Target, a LicD family-domain-containing protein from Pleosporales: MGESSKYYNAEEYISGKKNQGKNVRNPPGANFLAAANHIRKFFDGKNFNWAAFGGLAIHCLGSRREIADIHIVYDDRDFHRIQTKLEADSRMRLPQGMNALFPSKLLLSTGPKYKDAGCTENMDIEVNIVPPGMLLQTLSAG

Starting design, an 88-residue minibinder: SSFLLFLLQQEVYLSALLAMGIFSPEQQKALREAYEAIMELIEDPKDKKKAKKFLRKLKKVIAGLGSKYPRERNYFAQAYAFISKKYQ

Predicted starting complex, target first:
């Protein structure tokens, strides 16, 4: 387990996934719920125009793997506010090496270490922040 | 490396389009194939064959987005050009 760092190294992340091989599994439901709850709190109370949606099933592997990433779309006008909040957030790590991180894959820490209800193991949930566009307009009603 | 981060950004955006589930079955298949190809390329970024495979799949995604999703189409067209130059 590395240092408590705000940034993750993309090459280490990819190497870790490669070492897991073809046995990648969906996160336990409790960890996924803990991540979703944290994201809701992240956007609470500040007039953010945002939406979140769930993971993706990839059927080409015979239902052996689903991508359960959380996807967030945001409003262009909120870019700097979101970036500032991400930098201050104690659970989310950003990829090292870029100042502007959108679209980006974030790692959100969950588990017993954070006293997340129902969790039996610590793990990172992958959270994808994507640029606005048709995605935001499709999901947001205002 | 900054190029690896760029590839991850393409993976992220393809994954988001797949998750929306609003595209035709043909376009959804194209998105899935491109997503799988970029995951392979990210794991081995120096492999020109994987890059060419991804570019072929990405070209299908771009064509399927057409004029209905111009912002997404333009984003991936620029990515196609950049990746193509990177592996020349």
């Amino acid at each position: 387990m590395g240092e408590s760092s705000k940034y993750y190294n993309a090459e280490e992340y990819i190497s870790g996934k490669k070492n897991q091989g073809k046995n990648v599994r969906n996160p336990p439901g409790a960890n996924f719920l803990a991540a979703a709850n944290h994201i809701r709190k992240f956007f609470d109370g500040k007039n953010f125009n945002w939406a979140a949606f769930g993971g993706l099933a990839i059927h080409c592997l015979g239902s052996r793997r689903e991508i359960a990433d959380i996807h967030i779309v945001y409003d262009d006008r909120d870019f700097h506010r979101i970036q500032t909040k991400l930098e201050a957030d104690s659970r989310m790590r950003l990829p090292q090496g870029m100042n502007a991180l959108f679209p980006s894959k974030l790692l959100l820490s969950t588990g017993p270490k954070y006293k997340d209800a129902g969790c039996t193991e610590n793990m990172d949930i992958e959270v994808n922040i994507v640029p606005p566009g048709m995605l935001l307009q499709t999901l947001s009603a205002g | 490396s900054s190029f690896l981060l760029f590839l991850l950004q393409q993976e992220v955006y393809l994954s988001a389009l797949l998750a929306m589930g609003i595209f035709s079955p043909e376009q959804q298949k194209a998105l899935r194939e491109a997503y799988e190809a970029i995951m392979e390329l990210i794991e081995d970024p120096k492999d020109k064959k994987k890059a060419k495979k991804f570019l072929r799949k990405l070209k299908k995604v771009i064509a399927g987005l057409g004029s209905k999703y111009p912002r997404e189409r333009n984003y991936f067209a620029q990515a196609y050009a950049f990746i193509s130059k990177k592996y020349q």

The binder's first helix lay across target Phe53, His71, Pro103, Lys105 and Val130, a site mixing nonpolar and polar side chains. Its second helix reached target Ile14 and Ile67, and its fourth reached target Gly133 and Met134. All structures and binding effects here were computed, not measured.

Each step mutated the binder and was compared with the baseline, the best design up to that point.

## Step 1: position 69

Tyr69Glu replaced a loop residue that had no lasting contact with the target. Computed binding went up, and this became the baseline.

The glutamate made no lasting contact either. Binder Gln9 traded a hydrogen bond to the target's Pro103 backbone for contact with Phe102, and binder Ala19 met target His71, but neither shift clearly explained the gain.

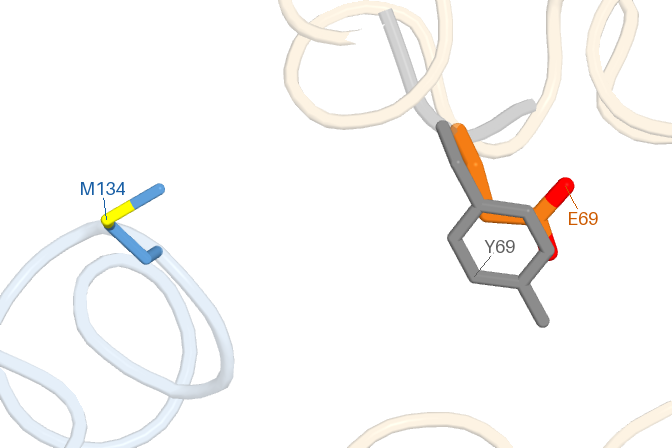
Tyr69Glu near target Met134, with the old side chain gray, the new one orange and target residues blue. Dashes in these pictures mark polar contacts in a single prediction; only those that persist from model to model count as bonds in the text.

## Step 2: position 35

Tyr35Gln removed a second-helix ring that grazed target Ile67. Predicted binding was weaker.

Glutamine found no partner, and binder Gln9 left target Phe102. So marginal a contact at position 35 hardly accounted for the drop.

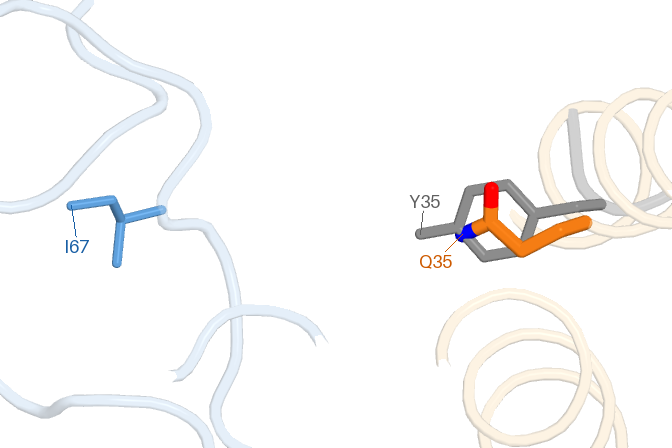
Tyr35Gln beside target Ile67.

## Step 3: positions 35 and 72

Tyr35Phe was paired with Glu72Leu in the fourth helix. The tyrosine had brushed target Ile67, and the glutamate target Met134 and Leu135. The predicted effect was negative.

Phe35 made no persistent contact, while Leu72 skimmed target Gln137 and Thr138. Binder Phe23 reached Thr138 too, but binder Arg71 lost its hydrogen bond to the target's Gly133 backbone. Either mutation could have been responsible.

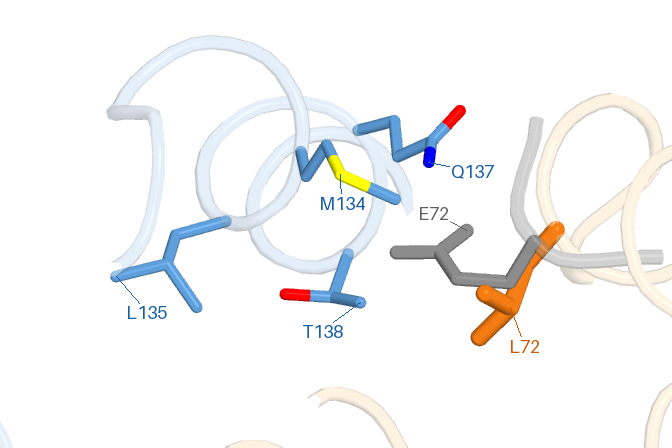
Glu72Leu with target Met134, Leu135, Gln137 and Thr138.

## Step 4: position 20

Met20Tyr changed a first-helix residue resting against target Phe53 and Leu136. Computed binding went down.

The tyrosine lay against target Leu135 and Leu139 instead, and binder Ala19 left target His71. A rigid ring probably could not follow methionine's flexible path to Phe53.

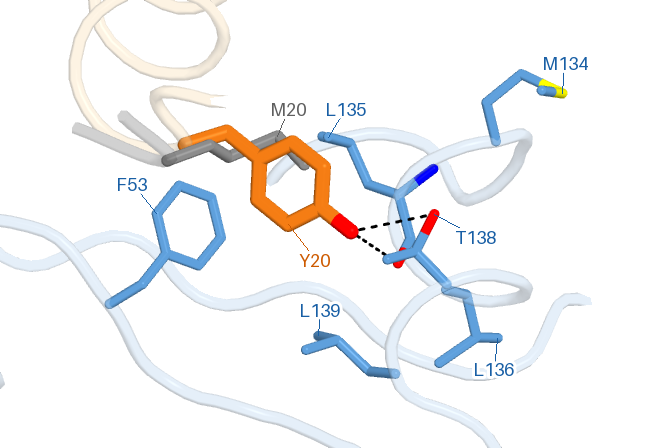
Met20Tyr among target Phe53, Leu135, Leu136 and Leu139.

## Step 5: positions 8 and 72

Leu8Ile came with Glu72Ala. The first-helix leucine had no regular partner, and the glutamate only brushed target Met134 and Leu135. The pair was predicted to be advantageous and joined Glu69 in the baseline.

Ile8 settled against target Tyr13 and Lys105. Ala72 made no lasting contact, but neighboring Arg71 reached target Gln137, while binder Ala19 lost target His71. Better nonpolar packing at position 8 or removal of a poorly paired charge at 72 may have helped; the two were not separated.

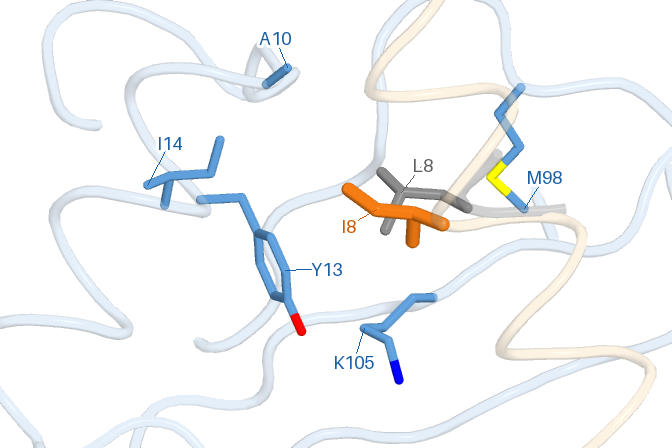
Leu8Ile with target Ala10, Tyr13, Ile14 and Lys105.

## Step 6: positions 42 and 69

Ile42Leu altered a second-helix residue grazing target Tyr13 and Ile14, and Glu69His altered one that by now leaned on target Thr138. Predicted binding was much weaker.

Leu42 brushed target Ile14 and Lys17. His69 hydrogen-bonded to the Thr138 backbone, and binder Tyr13 and Leu17 also engaged that target residue. These added contacts left the loss unexplained.

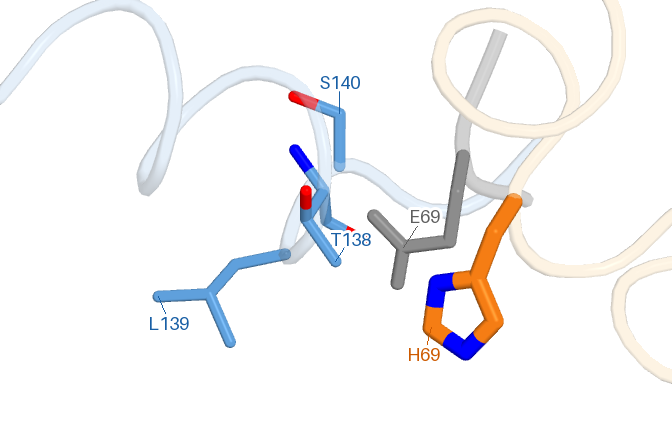
Glu69His beside target Thr138, Leu139 and Ser140.

## Step 7: positions 13 and 42

Tyr13Leu was combined with Ile42Met. Binder Tyr13 had sat against target Val130 and Met134, hydrogen-bonding to the latter's backbone, while Ile42 lightly touched target Tyr13 and Ile14. The predicted effect was negative.

Leu13 met target Met134 and Leu135, and Met42 lay on target Ile14. Other contacts shifted, with gains at target His71, Leu135 and Leu136 and losses at Ala10, Arg25 and Gln137. Leucine cannot supply tyrosine's side-chain hydrogen bond, a plausible cost, though Met42 may have contributed.

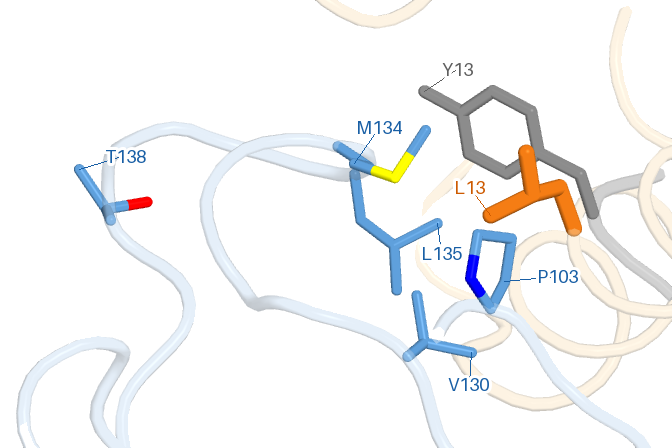
Tyr13Leu with target Val130, Met134 and Leu135.

## Step 8: positions 4 and 20

Leu4Lys and Met20Leu changed opposite ends of the first helix. Leu4 had rested on target Ala10, and Met20 on target Phe53, Leu135 and Leu139. Computed binding fell sharply.

The variant could not be placed reliably on the target. A charge at a nonpolar contact or branching at position 20 could each have disturbed the fit.

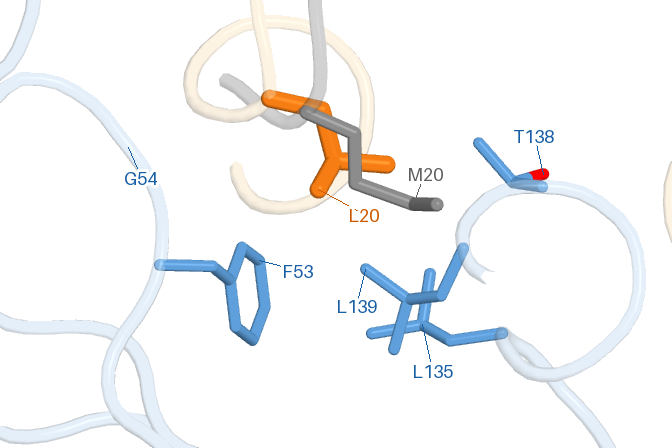
Met20Leu with target Phe53, Leu135 and Leu139.

## Step 9: position 36

Glu36Asp shortened a second-helix side chain that formed a salt bridge with target Arg25. It was predicted to be tolerated, with essentially no change, and the baseline stayed.

Aspartate lost the bridge and only grazed target Arg65, while binder Ala19 regained target His71. The bridge apparently contributed little, as is common for exposed ion pairs.

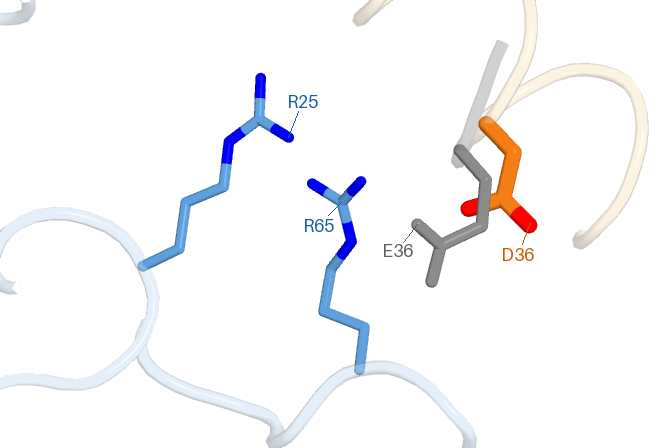
Glu36Asp with target Arg25 and Arg65.

## Step 10: position 20

Met20Leu was made alone, at the contact with target Phe53, Leu135 and Leu139. It was predicted to be severely damaging.

No dependable binding pose emerged, so this mutation could by itself account for step 8. With tyrosine also unfavorable, the patch seemed to need methionine's long, unbranched shape as well as its hydrophobicity.

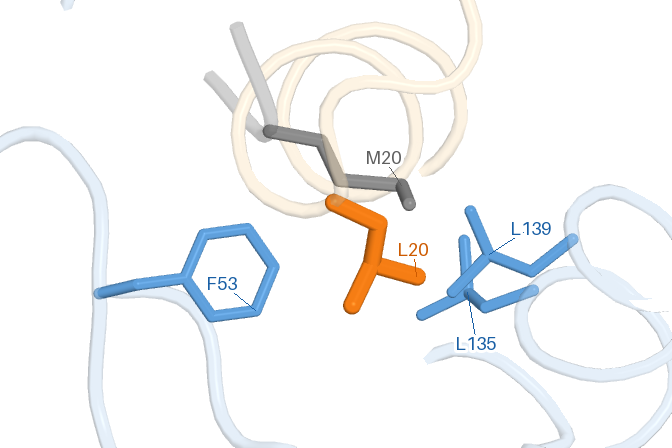
Met20Leu overlaid on the baseline pose, with target Phe53, Leu135 and Leu139.

## Step 11: positions 17 and 23

Leu17Ile changed a first-helix residue skimming target Leu135, and Phe23Trp enlarged a loop residue lying on target Thr138. Computed binding went down.

Ile17 lost touch with the target, Trp23 moved to target Leu136, and binder Met20 came off target Phe53. Reshaping its neighbors may have displaced that methionine.

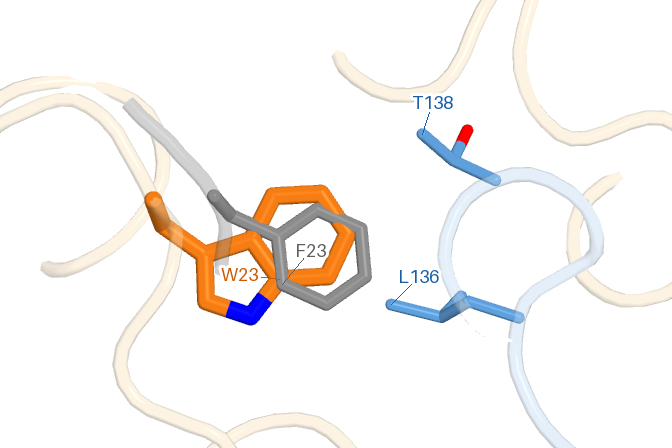
Phe23Trp with target Leu136 and Thr138.

## Step 12: positions 12 and 16

Val12Ala and Ala16Gln lay a turn apart in the first helix. Val12 had nestled among target Pro103, Ser104, Lys105 and Asn128, and Ala16 made a backbone hydrogen bond to target His71. The predicted effect was strongly negative.

Ala12 kept only Lys105 and Asn128. Gln16 pressed against target Phe53, His71 and Val130 and hydrogen-bonded to the Ile72 backbone, while binder Arg71 left target Gln137. An underfilled position 12, a crowded position 16, or both, may have outweighed the new contacts.

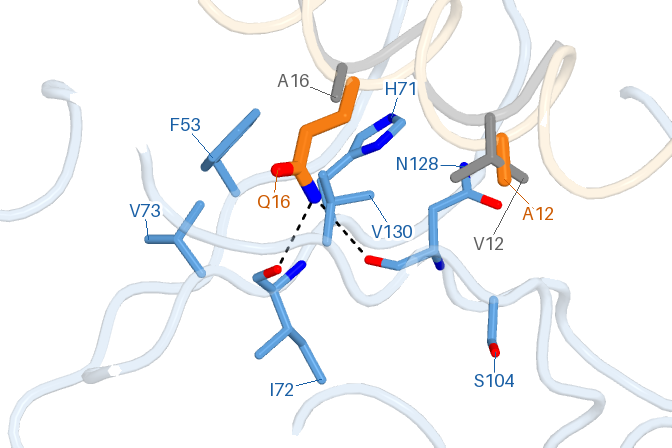
Val12Ala and Ala16Gln with target Phe53, His71, Ser104, Asn128 and Val130.

## Step 13: positions 69 and 70

Glu69Arg reversed the charge next to target Thr138, and Pro70Lys replaced a fourth-helix proline with no regular target contact. Predicted binding was far weaker.

The complex was too uncertain to assign contacts. Added positive charge may have been unwelcome, or the proline may have been shaping the start of the helix.

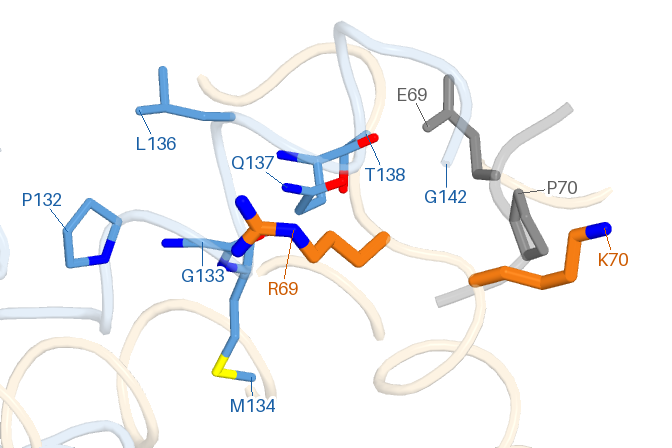
Glu69Arg and Pro70Lys overlaid on the baseline pose, with target Met134, Gln137 and Thr138.

## Step 14: positions 11 and 12

Glu11Ala accompanied Val12Glu. Binder Glu11 had formed a salt bridge with target Lys105, despite lying near the like charge of target Asp69, and Val12 had occupied the spot between target Pro103, Ser104, Lys105 and Asn128. Computed binding dropped steeply.

No trustworthy pose resulted. The pair removed the original bridge and put a carboxylate in a close-fitting spot, where shedding its water would probably be costly.

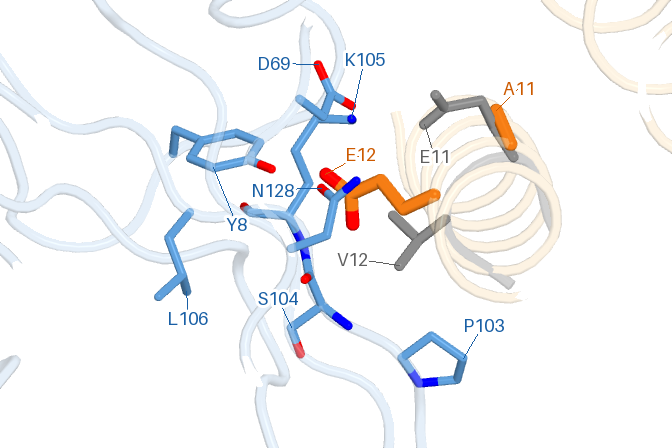
Glu11Ala and Val12Glu overlaid on the baseline pose, with target Asp69, Pro103, Lys105 and Asn128.

## Step 15: positions 8 and 75

Ile8Lys changed the residue against target Tyr13 and Lys105, and Tyr75Leu removed a fourth-helix ring from target Met134. Together they were predicted to be highly damaging.

The binder's placement became uncertain. Repulsion between Lys8 and target Lys105 was one possible cause, and loss of the aromatic contact with methionine another.

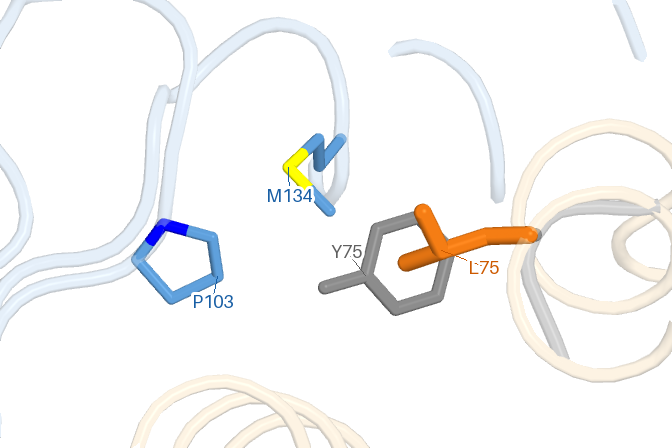
Tyr75Leu overlaid on the baseline pose, with target Pro103 and Met134.

## Step 16: positions 32 and 43

Arg32Glu and Glu43Asp both fell in the second helix. Arg32 had no lasting target contact, and Glu43 just reached target Lys17. Computed binding was about the same, and neither was carried forward.

Glu32 remained unengaged, while Asp43 formed a salt bridge with Lys17. As in step 9, ion pairing along this helix seemed to matter little.

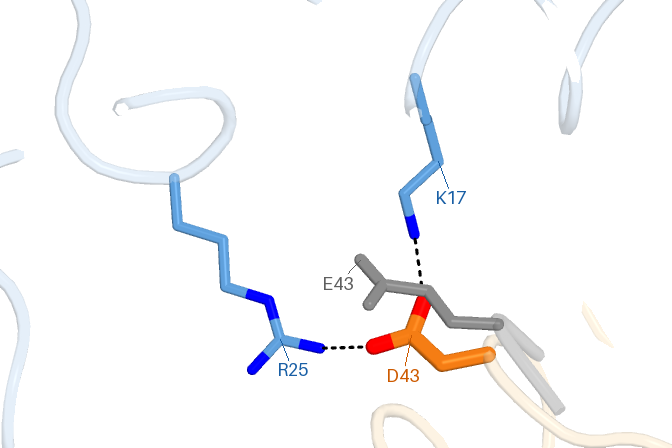
Glu43Asp with target Lys17 and Arg25.

## Step 17: position 13

Tyr13Ile replaced the binder ring that lay on target Val130 and Met134 and hydrogen-bonded to the Met134 backbone. Predicted binding was much weaker.

Isoleucine lost those interactions and met target Pro103 instead, while binder Ile8 slid from target Lys105 toward Ala10. Consistent with step 7, a shorter aliphatic side chain apparently could not replace tyrosine's reach and hydroxyl.

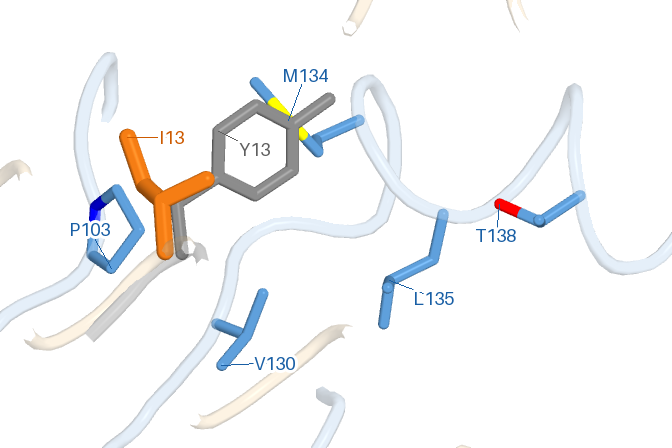
Tyr13Ile with target Pro103, Val130 and Met134.

## What the target wants

The best design came from step 5 and carried Leu8Ile, Tyr69Glu and Glu72Ala: SSFLLFLIQQEVYLSALLAMGIFSPEQQKALREAYEAIMELIEDPKDKKKAKKFLRKLKKVIAGLGSKEPRARNYFAQAYAFISKKYQ

Its modelled interface was confident, and its predicted binding was far stronger than that of the starting design.

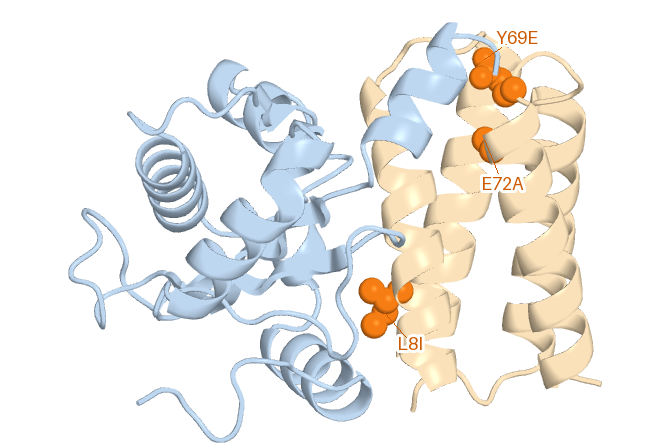
The final complex, with the target pale blue, the binder pale orange and the side chains that differ from the start as orange spheres.

The predictions favored an interface carried by the binder's first helix. The clearest preferences were flexible methionine at 20, against target Phe53, Leu135 and Leu139, and tyrosine at 13, against target Val130 and Met134. Paired mutations suggested, less firmly, nonpolar Ile8 and Val12 around target Lys105, Glu11 to pair with that lysine, small Ala16 by target His71, and aromatic Tyr75 on target Met134. Glutamate at 69 and tyrosine at 35 were also favored, for reasons the contacts left unclear.

The predictions argued against leucine or tyrosine at 20, branched aliphatic residues at 13 and, tentatively, charges at 8 or 12. Gaining or losing a salt bridge along the second helix made little computed difference, and extra contacts elsewhere did not by themselves mean stronger predicted binding.